A helical minibinder against the chaperone SecB

The starting design was a 90-residue helical minibinder that laid its third helix across a sheet of the protein export chaperone SecB from Paenibacillus, with its first and fourth helices touching either side.

Target sequence: MKKQKMIKEYFYEDGSLRDIYIMHASQLDWESIFEYLDKNNIQYKITKDGELVNERAINQLMKLRQDYSLNISIDYKGISVSGYFYDADQIEFDIVPEQIQTEDAVDSLIEFMKDISKQINKEVILTEELDIENECFRVTPSGTINFL

Starting binder sequence: MEEELEELRSAVRGLRQRGYTEEAFREVKERMIELAEEAEGVDPELLFRLRMEAKDVLRELEILREKGKVPFISPSDFEDLREAFERLRR

Folding the sequences together gives this model.
Amino acid sequence: MKKQKMIKEYFYEDGSLRDIYIMHASQLDWESIFEYLDKNNIQYKITKDGELVNERAINQLMKLRQDYSLNISIDYKGISVSGYFYDADQIEFDIVPEQIQTEDAVDSLIEFMKDISKQINKEVILTEELDIENECFRVTPSGTINFL
Amino acid sequence: MEEELEELRSAVRGLRQRGYTEEAFREVKERMIELAEEAEGVDPELLFRLRMEAKDVLRELEILREKGKVPFISPSDFEDLREAFERLRR
């Protein structure tokens, strides 16, 4: 599919986000994701009520979530990727379509999804906001992109 | 709007701390609906922040439903929450 068509179909600006879901995620996948980010010098921050947190153990983060709003903010080549630590085995991110308006930005987002998929050996899907049943496309650990 | 956002945050902390009781959920639902009603016409940066906070709450509750941890939240309750969340769009 041409990247300009992807921008029109998946990244149109309507005030909503787009979600990234990890299929069949497990608690251990968080460690693998943090390792990927660290090894590739990808900048990220974890915050509680907006204040930086140095904790990286997911079980400890879930304890903090009892009293605070937790967020991870990843800067991947100028794309803001946000996560919320909904549960220890529930790994979800979102992105802002406003940032995915060039072919280079599309390439960077796909690269991020491929890297995560390969790192954890699980499929990574992009969906409409809060709608796992409205899949835009998915990436497999082998680097295949499936549209549907 | 900062006050309404803090009221939602407080209700959500109460929900988590009290073990997701029906009474605590009703407070969260009420704050979410009120937030959406009061957000009409706010500047885009604030509206985005409100939407992110509402999304966090709604998605957490959906996951809890999938895990069977909040059986007292009806499909109609989720429809109301989703509608409030959708009103936080430009």
């Amino acid at each position: 599919m041409k990247k300009q068509k992807m921008i029109k179909e998946y990244f149109y600006e309507d005030g909503s986000l787009r979600d990234i879901y990890i299929m069949h995620a497990s608690q251990l996948d968080w460690e693998s994701i943090f390792e990927y980010l660290d090894k590739n010098n990808i900048q990220y921050k974890i915050t509680k009520d907006g204040e930086l947190v140095n904790e990286r153990a997911i079980n400890q983060l879930m304890k903090l979530r009892q009293d605070y709003s937790l967020n991870i903010s990843i800067d991947y080549k100028g794309i803001s990727v946000s996560g919320y630590f909904y549960d220890a085995d529930q790994i979800e991110f979102d992105i802002v379509p406003e940032q995915i308006q060039t072919e280079d930005a599309v390439d960077s987002l796909i690269e991020f999804m491929k890297d995560i998929s390969k790192q954890i050996n699980k499929e990574v899907i992009l969906t409409e906001e809060l709608d796992i049943e409205n899949e835009c496309f998915r990436v497999t650990p082998s680097g295949t992109i499936n549209f549907l | 709007m900062e006050e309404e956002l803090e009221e939602l945050r407080s209700a959500v902390r109460g929900l988590r701390q009290r073990g997701y009781t029906e009474e605590a959920f009703r407070e969260v639902k009420e704050r979410m609906i009120e937030l959406a009603e009061e957000a009409e016409g706010v500047d885009p940066e604030l509206l985005f922040r409100l939407r992110m906070e509402a999304k966090d709450v709604l998605r957490e509750l959906e996951i809890l439903r999938e895990k069977g941890k909040v059986p007292f939240i009806s499909p109609s309750d989720f429809e109301d929450l989703r509608e409030a969340f959708e009103r936080l769009r430009r």

On the binder's third helix, Lys55 and Arg59 paired with the target's Asp19, Asp94 and Glu92, while Asp56 and Glu60 faced the target's Arg65. All structures and outcomes here are computed predictions, untested by experiment. Each round made replacements in the best binder so far, called the parent.

When Lys55Arg and Arg59Val were modeled in the first round, the complex was destabilized. Arg55 kept the lysine's salt bridges and added one to the target's Glu92, but Val59 lost its own hold on the target's Glu92 and Leu130. Shortening that side chain was a plausible cost, and the parent stayed.

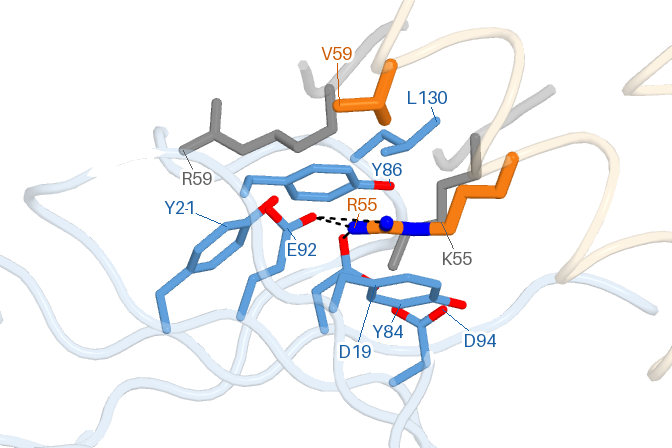
Lys55Arg and Arg59Val near the target's Asp19, Glu92 and Asp94, with old side chains gray, new ones orange and target residues blue. Each close-up shows one of several predicted models, with close polar atoms joined by dashes; a bond that most other predictions lack is treated as absent in the text.

Compared with the parent, Arg89Tyr with Arg90Met produced much looser predicted binding. Tyr89 packed against a target loop and hydrogen-bonded to the target's Glu129, but gave up salt bridges to that residue and Asp14. Position 90 had no lasting contact either way. Removing positive charge beside these acids probably hurt.

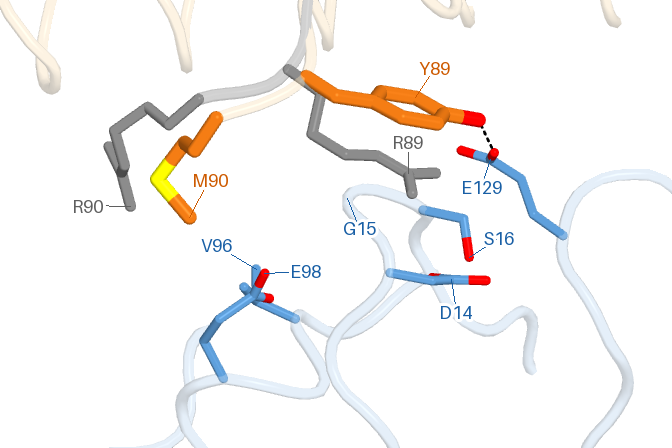
Arg89Tyr and Arg90Met near the target's Asp14 and Glu129, with the old binder laid onto the new pose.

With Lys55Glu and Arg89Phe, the predicted interaction was severely undermined. No reliable pose emerged, so the new contacts were unknown. Both original residues had paired with target acids, and a glutamate would presumably be repelled by the target's Asp19 and Asp94.

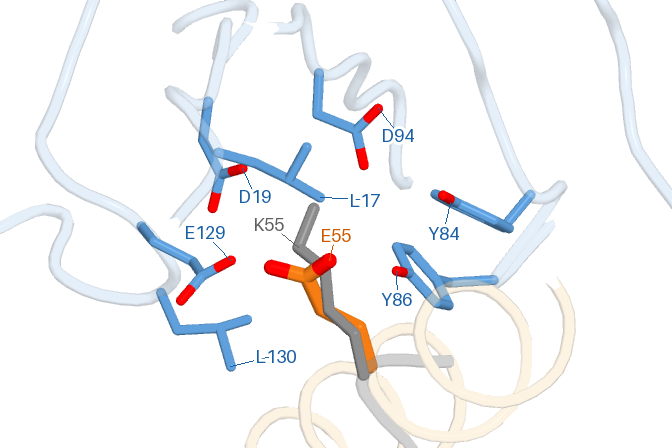
Lys55Glu near the target's Asp19 and Asp94, with the variant laid onto the parent's pose.

Next came Lys55Met and Arg82Val, and predicted binding worsened greatly. The model could not place this binder with confidence. Methionine has roughly lysine's reach without its charge, and valine cannot supply the hydrogen bonds Arg82 had made to the target's backbone at Glu129 and Leu130. Either loss could have mattered.

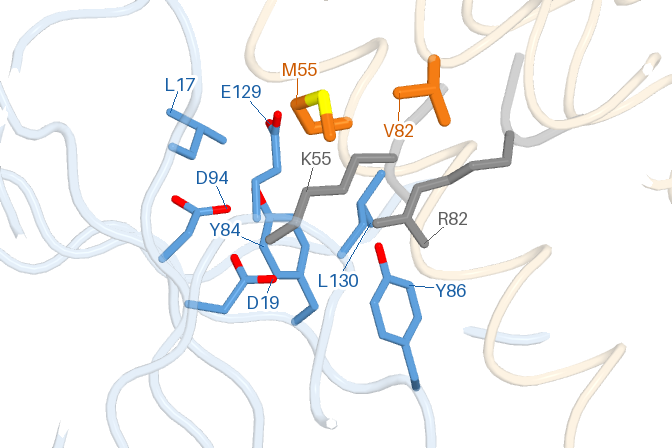
Lys55Met and Arg82Val near the target's Asp19, Asp94, Glu129 and Leu130.

Carrying Asp56Phe and Arg59Trp, the binder was predicted to bind far less readily. Its position was again uncertain. Bulky rings had displaced the partners of the target's Arg65 and Glu92, suggesting that aromatic surface could not substitute for these charge pairs.

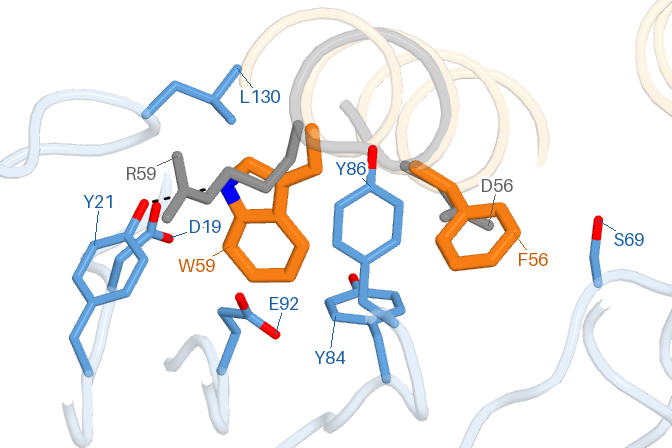
Asp56Phe and Arg59Trp near the target's Tyr84, Tyr86 and Glu92.

Given Glu37Arg and Met52Arg, the model expected improved binding. Met52 had simply rested on the target's Tyr84. Arg52 formed a salt bridge with the target's Asp94 and hydrogen bonds with Ser80, Ser82 and the strand backbone, a good use of arginine's broad, many-donor tip. Position 37 made no steady contact, so Arg52 was the likelier cause. Both replacements passed into the new parent.

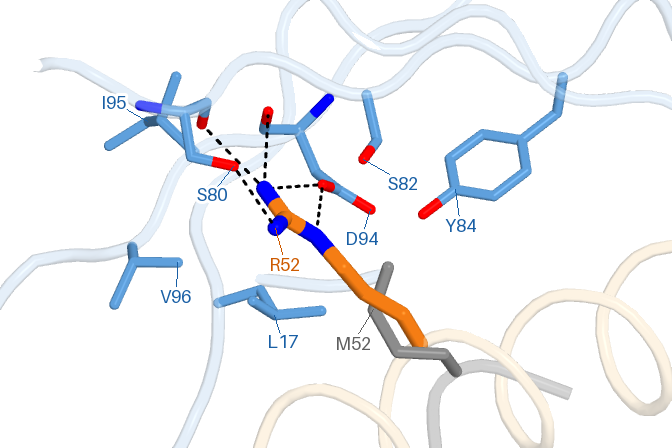
Met52Arg near the target's Ser80, Ser82 and Asp94.

When Phe48Met and Glu86Ile were modeled, the complex was essentially unaffected. Phe48 had by now settled against the target's Gly15, Leu17, Val96 and Glu98, and methionine retained the hydrophobic partners, Leu17 and Val96. Ile86 removed a like charge near the target's Glu129. A small loss may have offset a small gain, and the parent was kept.

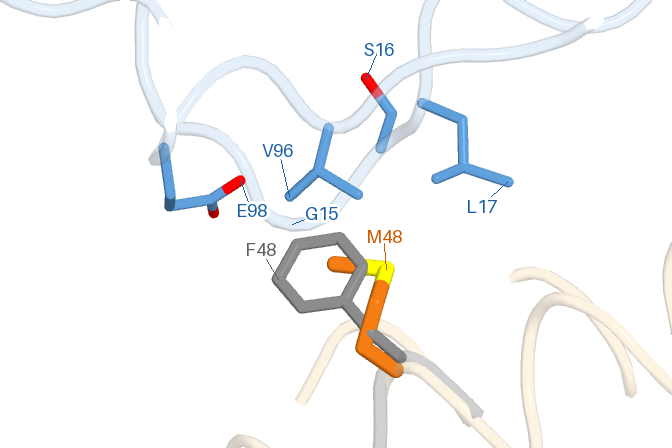
Phe48Met near the target's Leu17 and Val96.

Relative to the parent, Arg59Lys with Phe85Tyr gave looser predicted binding. Lys59 preserved the salt bridge to the target's Glu92, and the two new residues added hydrogen bonds to the target's Tyr21 and Glu129. Those contacts did not explain the decline, although the binder's Phe48 lost much of its packing.

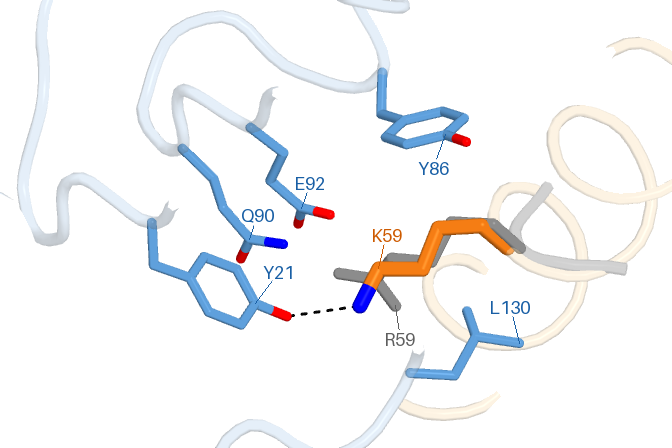
Arg59Lys near the target's Tyr21, Tyr86 and Glu92.

Asp56Lys and Phe85Ser undermined the modeled interaction. Lys56 found hydrogen bonds to the target's Ser69 and Asn71 but forfeited the salt bridge to Arg65. Ser85 only grazed the target's Glu129, where phenylalanine had covered both it and Leu130. Lost charge pairing and lost packing may each have contributed.

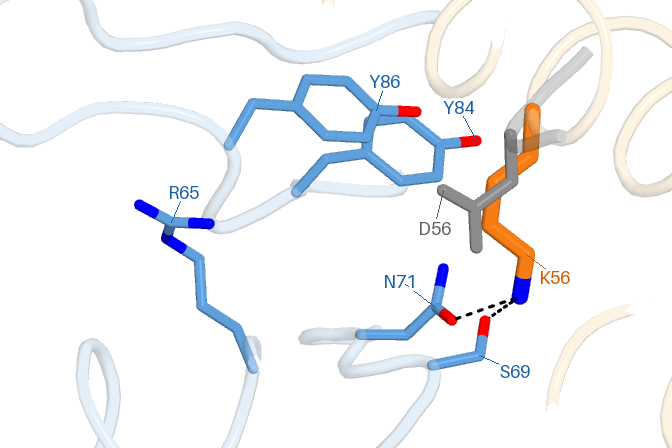
Asp56Lys near the target's Arg65, Ser69 and Asn71.

For Arg52Ser and Ile63Val, the prediction was much worse binding. Serine appeared too short for the arginine's network around the target's Ser80, Ser82 and Asp94. Valine, one carbon smaller than isoleucine, only brushed the target's Tyr86.

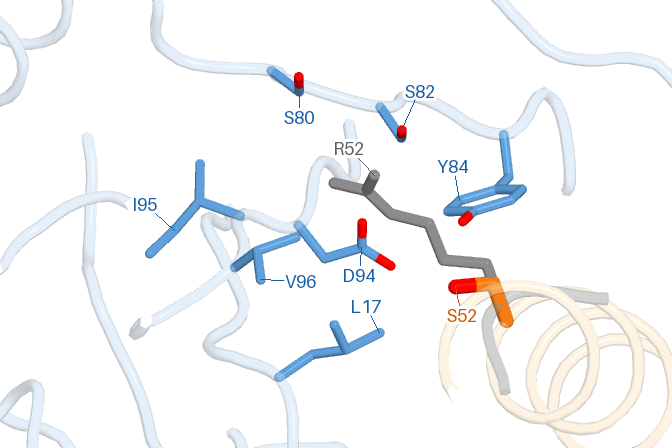
Arg52Ser near the target's Ser80, Ser82 and Asp94.

With Lys55Tyr and Asp56Tyr in place, the binder was expected to bind far less readily. Both rings packed against the target and hydrogen-bonded to its Asp19 and Arg65, respectively, but the salt bridges at both positions vanished. Neutral hydrogen bonds seemed a poor exchange for complementary charges.

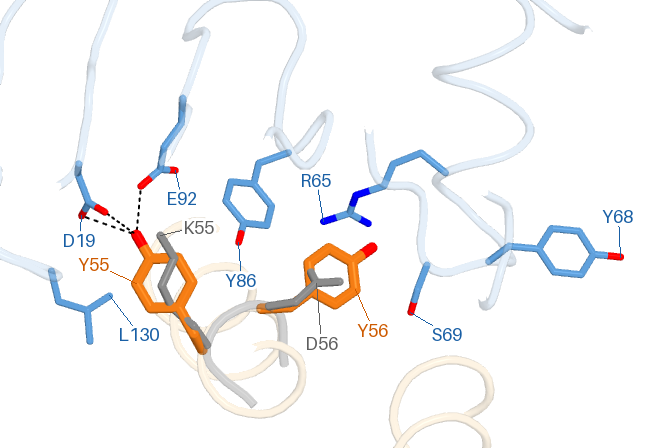
Lys55Tyr and Asp56Tyr near the target's Asp19, Arg65 and Tyr86.

Given Ile63Val and Arg89His, the model expected diminished binding. Val63 again had little contact with the target's Tyr86. His89 kept a hydrogen bond to the backbone of the target's Asp14 but lost the salt bridge, as suits a mostly neutral side chain. The two effects could not be separated.

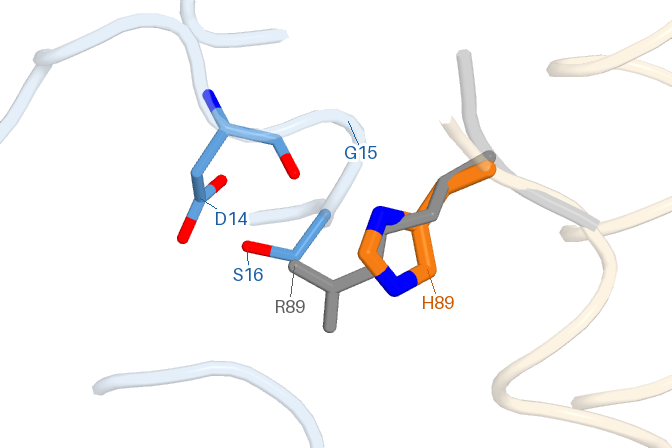
Arg89His near the target's Asp14 and Gly15.

When Arg51Asn and Lys55Asn were modeled, the complex was strongly destabilized. No dependable arrangement was found. Short, neutral amides probably could not replace the long cations that had reached the target's Glu129, Asp19 and Asp94.

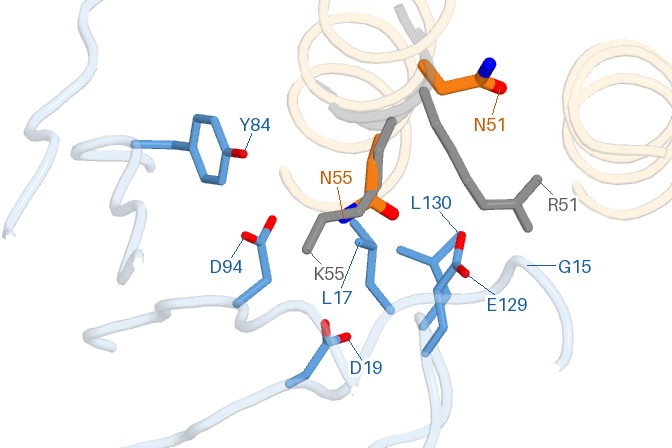
Arg51Asn and Lys55Asn near the target's Asp19, Asp94 and Glu129.

Set against the parent, Arg13Ala with Arg52His produced much looser predicted binding. Ala13 dropped a salt bridge to the target's Asp49. His52 still hydrogen-bonded to the target's Asp94, but without a salt bridge or bonds to the serines. The binder's Phe48 also lost contacts, so the damage may have spread along the helix.

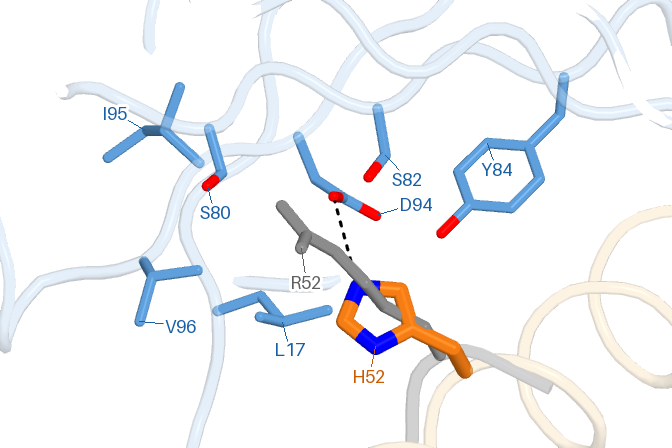
Arg52His near the target's Leu17, Ser82 and Asp94.

Through Ile63Glu and Glu86Tyr, the computed interaction was badly weakened. Glu63 traded packing on the target's Tyr86 for a negative charge beside Asp87, which lost its salt bridge to the binder's Lys67. The binder's new Tyr86 scarcely met the target. Since Glu86 had been replaced earlier without net harm, repulsion at position 63 was the likelier explanation.

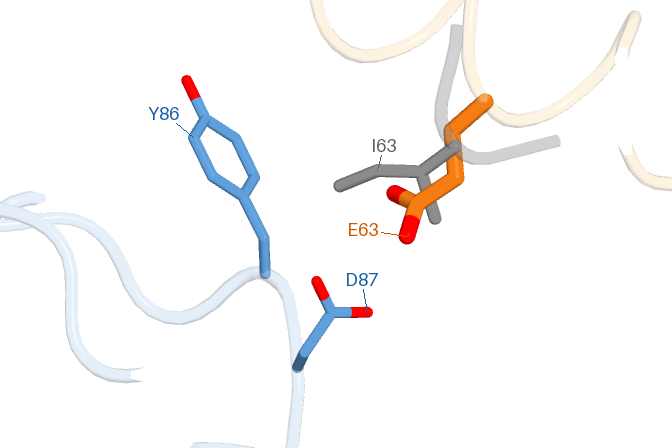
Ile63Glu near the target's Tyr86 and Asp87.

The next round brought Arg9Tyr and Phe78Tyr, and predicted binding improved. Arg9 had touched only the target's Asp49, whereas the flat ring of Tyr9 also covered Gly50 and Ser69. Nearby, the binder's Arg16 gained a hydrogen bond to the backbone of the target's Tyr68. Position 78 stayed out of steady contact, so better seating of the first helix probably accounted for the gain. This variant, with both replacements, became the parent.

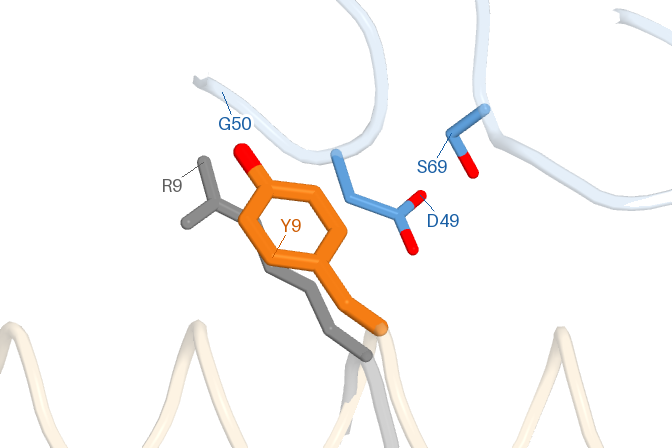
Arg9Tyr near the target's Asp49, Gly50 and Ser69.

Bearing Lys55Arg and Lys67Arg, the binder was predicted to bind about as before. Arg55 kept the salt bridges to the target's Asp19 and Asp94 and also reached Glu92, while Arg67 still paired with the target's Asp87. Preserving charge apparently sufficed, which pointed to Arg59Val as the first round's liability. The parent remained.

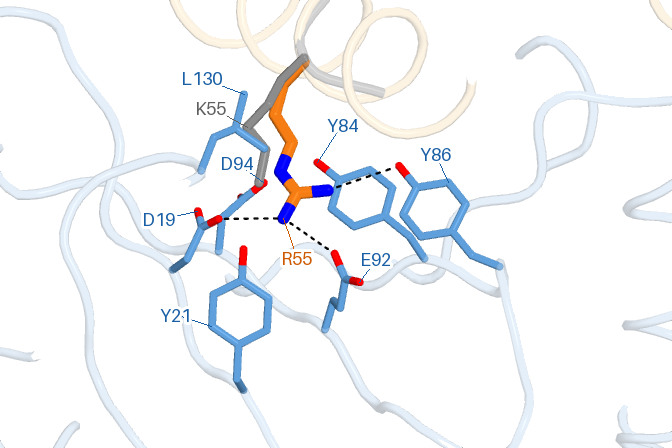
Lys55Arg near the target's Asp19, Glu92 and Asp94.

Given Arg52Tyr and Leu58Tyr, the model expected sharply diminished binding. Tyr52 lay on the target's Ser82 and Tyr84 with none of the arginine's polar bonds, and the binder's Phe48 lost packing. Tyr58 made fuller contact with the target's Leu130, evidently without compensating.

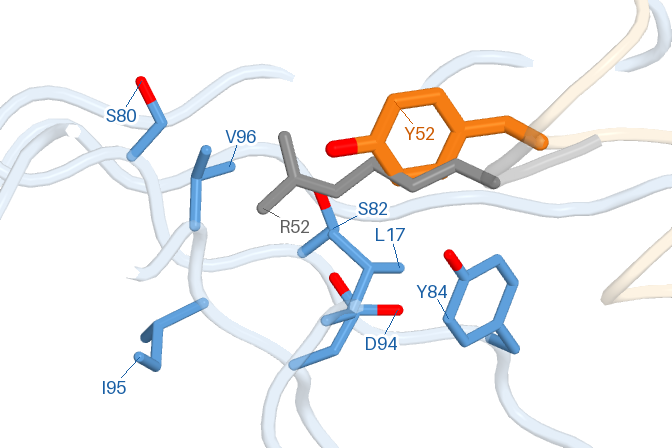
Arg52Tyr near the target's Ser82, Tyr84 and Asp94.

When Arg51Thr and Arg52Lys were modeled, the complex was greatly destabilized. The binder shifted, and Thr51 lost the salt bridge to the target's Glu129. Lys52 still paired with the target's Asp94 but lacked the surrounding hydrogen bonds. Charge alone may be insufficient at position 52, though the neighboring replacement clouded that inference.

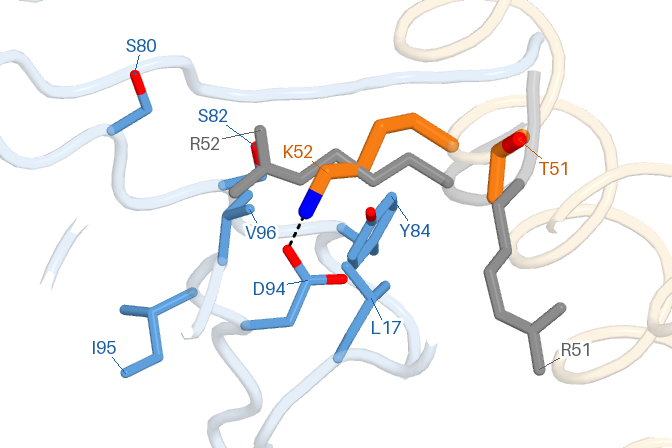
Arg51Thr and Arg52Lys near the target's Ser80, Ser82 and Asp94.

The best design overall therefore carried Arg9Tyr, Glu37Arg, Met52Arg and Phe78Tyr. It had a confidently modeled interface and was predicted to bind far better than the starting design.

Final binder sequence: MEEELEELYSAVRGLRQRGYTEEAFREVKERMIELAREAEGVDPELLFRLRREAKDVLRELEILREKGKVPFISPSDYEDLREAFERLRR

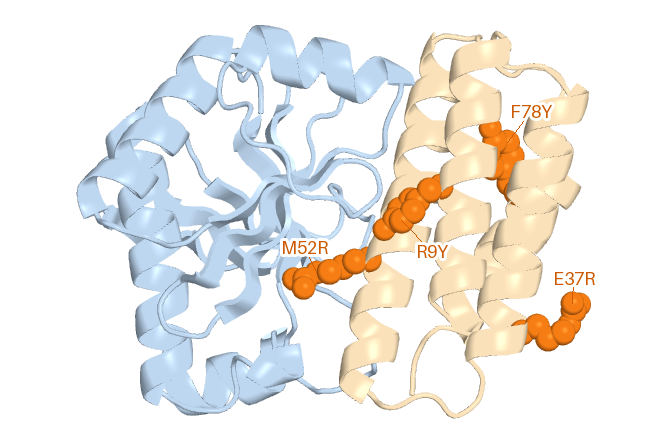
The final complex, with the target pale blue, the binder pale orange and side chains that differ from the start as orange spheres.

Against this target, the predictions favored a third helix presenting long, positive side chains to the acidic sheet. The central features were arginine at 52 for the target's Asp94 and neighboring serines, lysine or arginine at 55 for its Asp19 and Asp94, and arginine at 59 for its Glu92. The better designs also kept Arg51 for the target's Glu129, Asp56 for its Arg65, and a cation at 67 for its Asp87.

Around these charges, the predictions favored packing from Tyr9, phenylalanine or methionine at 48, Ile63 and Phe85, with arginines at 13, 16 and 89 holding the edges. They disfavored neutralizing or reversing the central charges, exchanging them for aromatic rings, shortening Arg52, and placing an acid at 63. Because replacements came in pairs, each of these preferences remains an inference.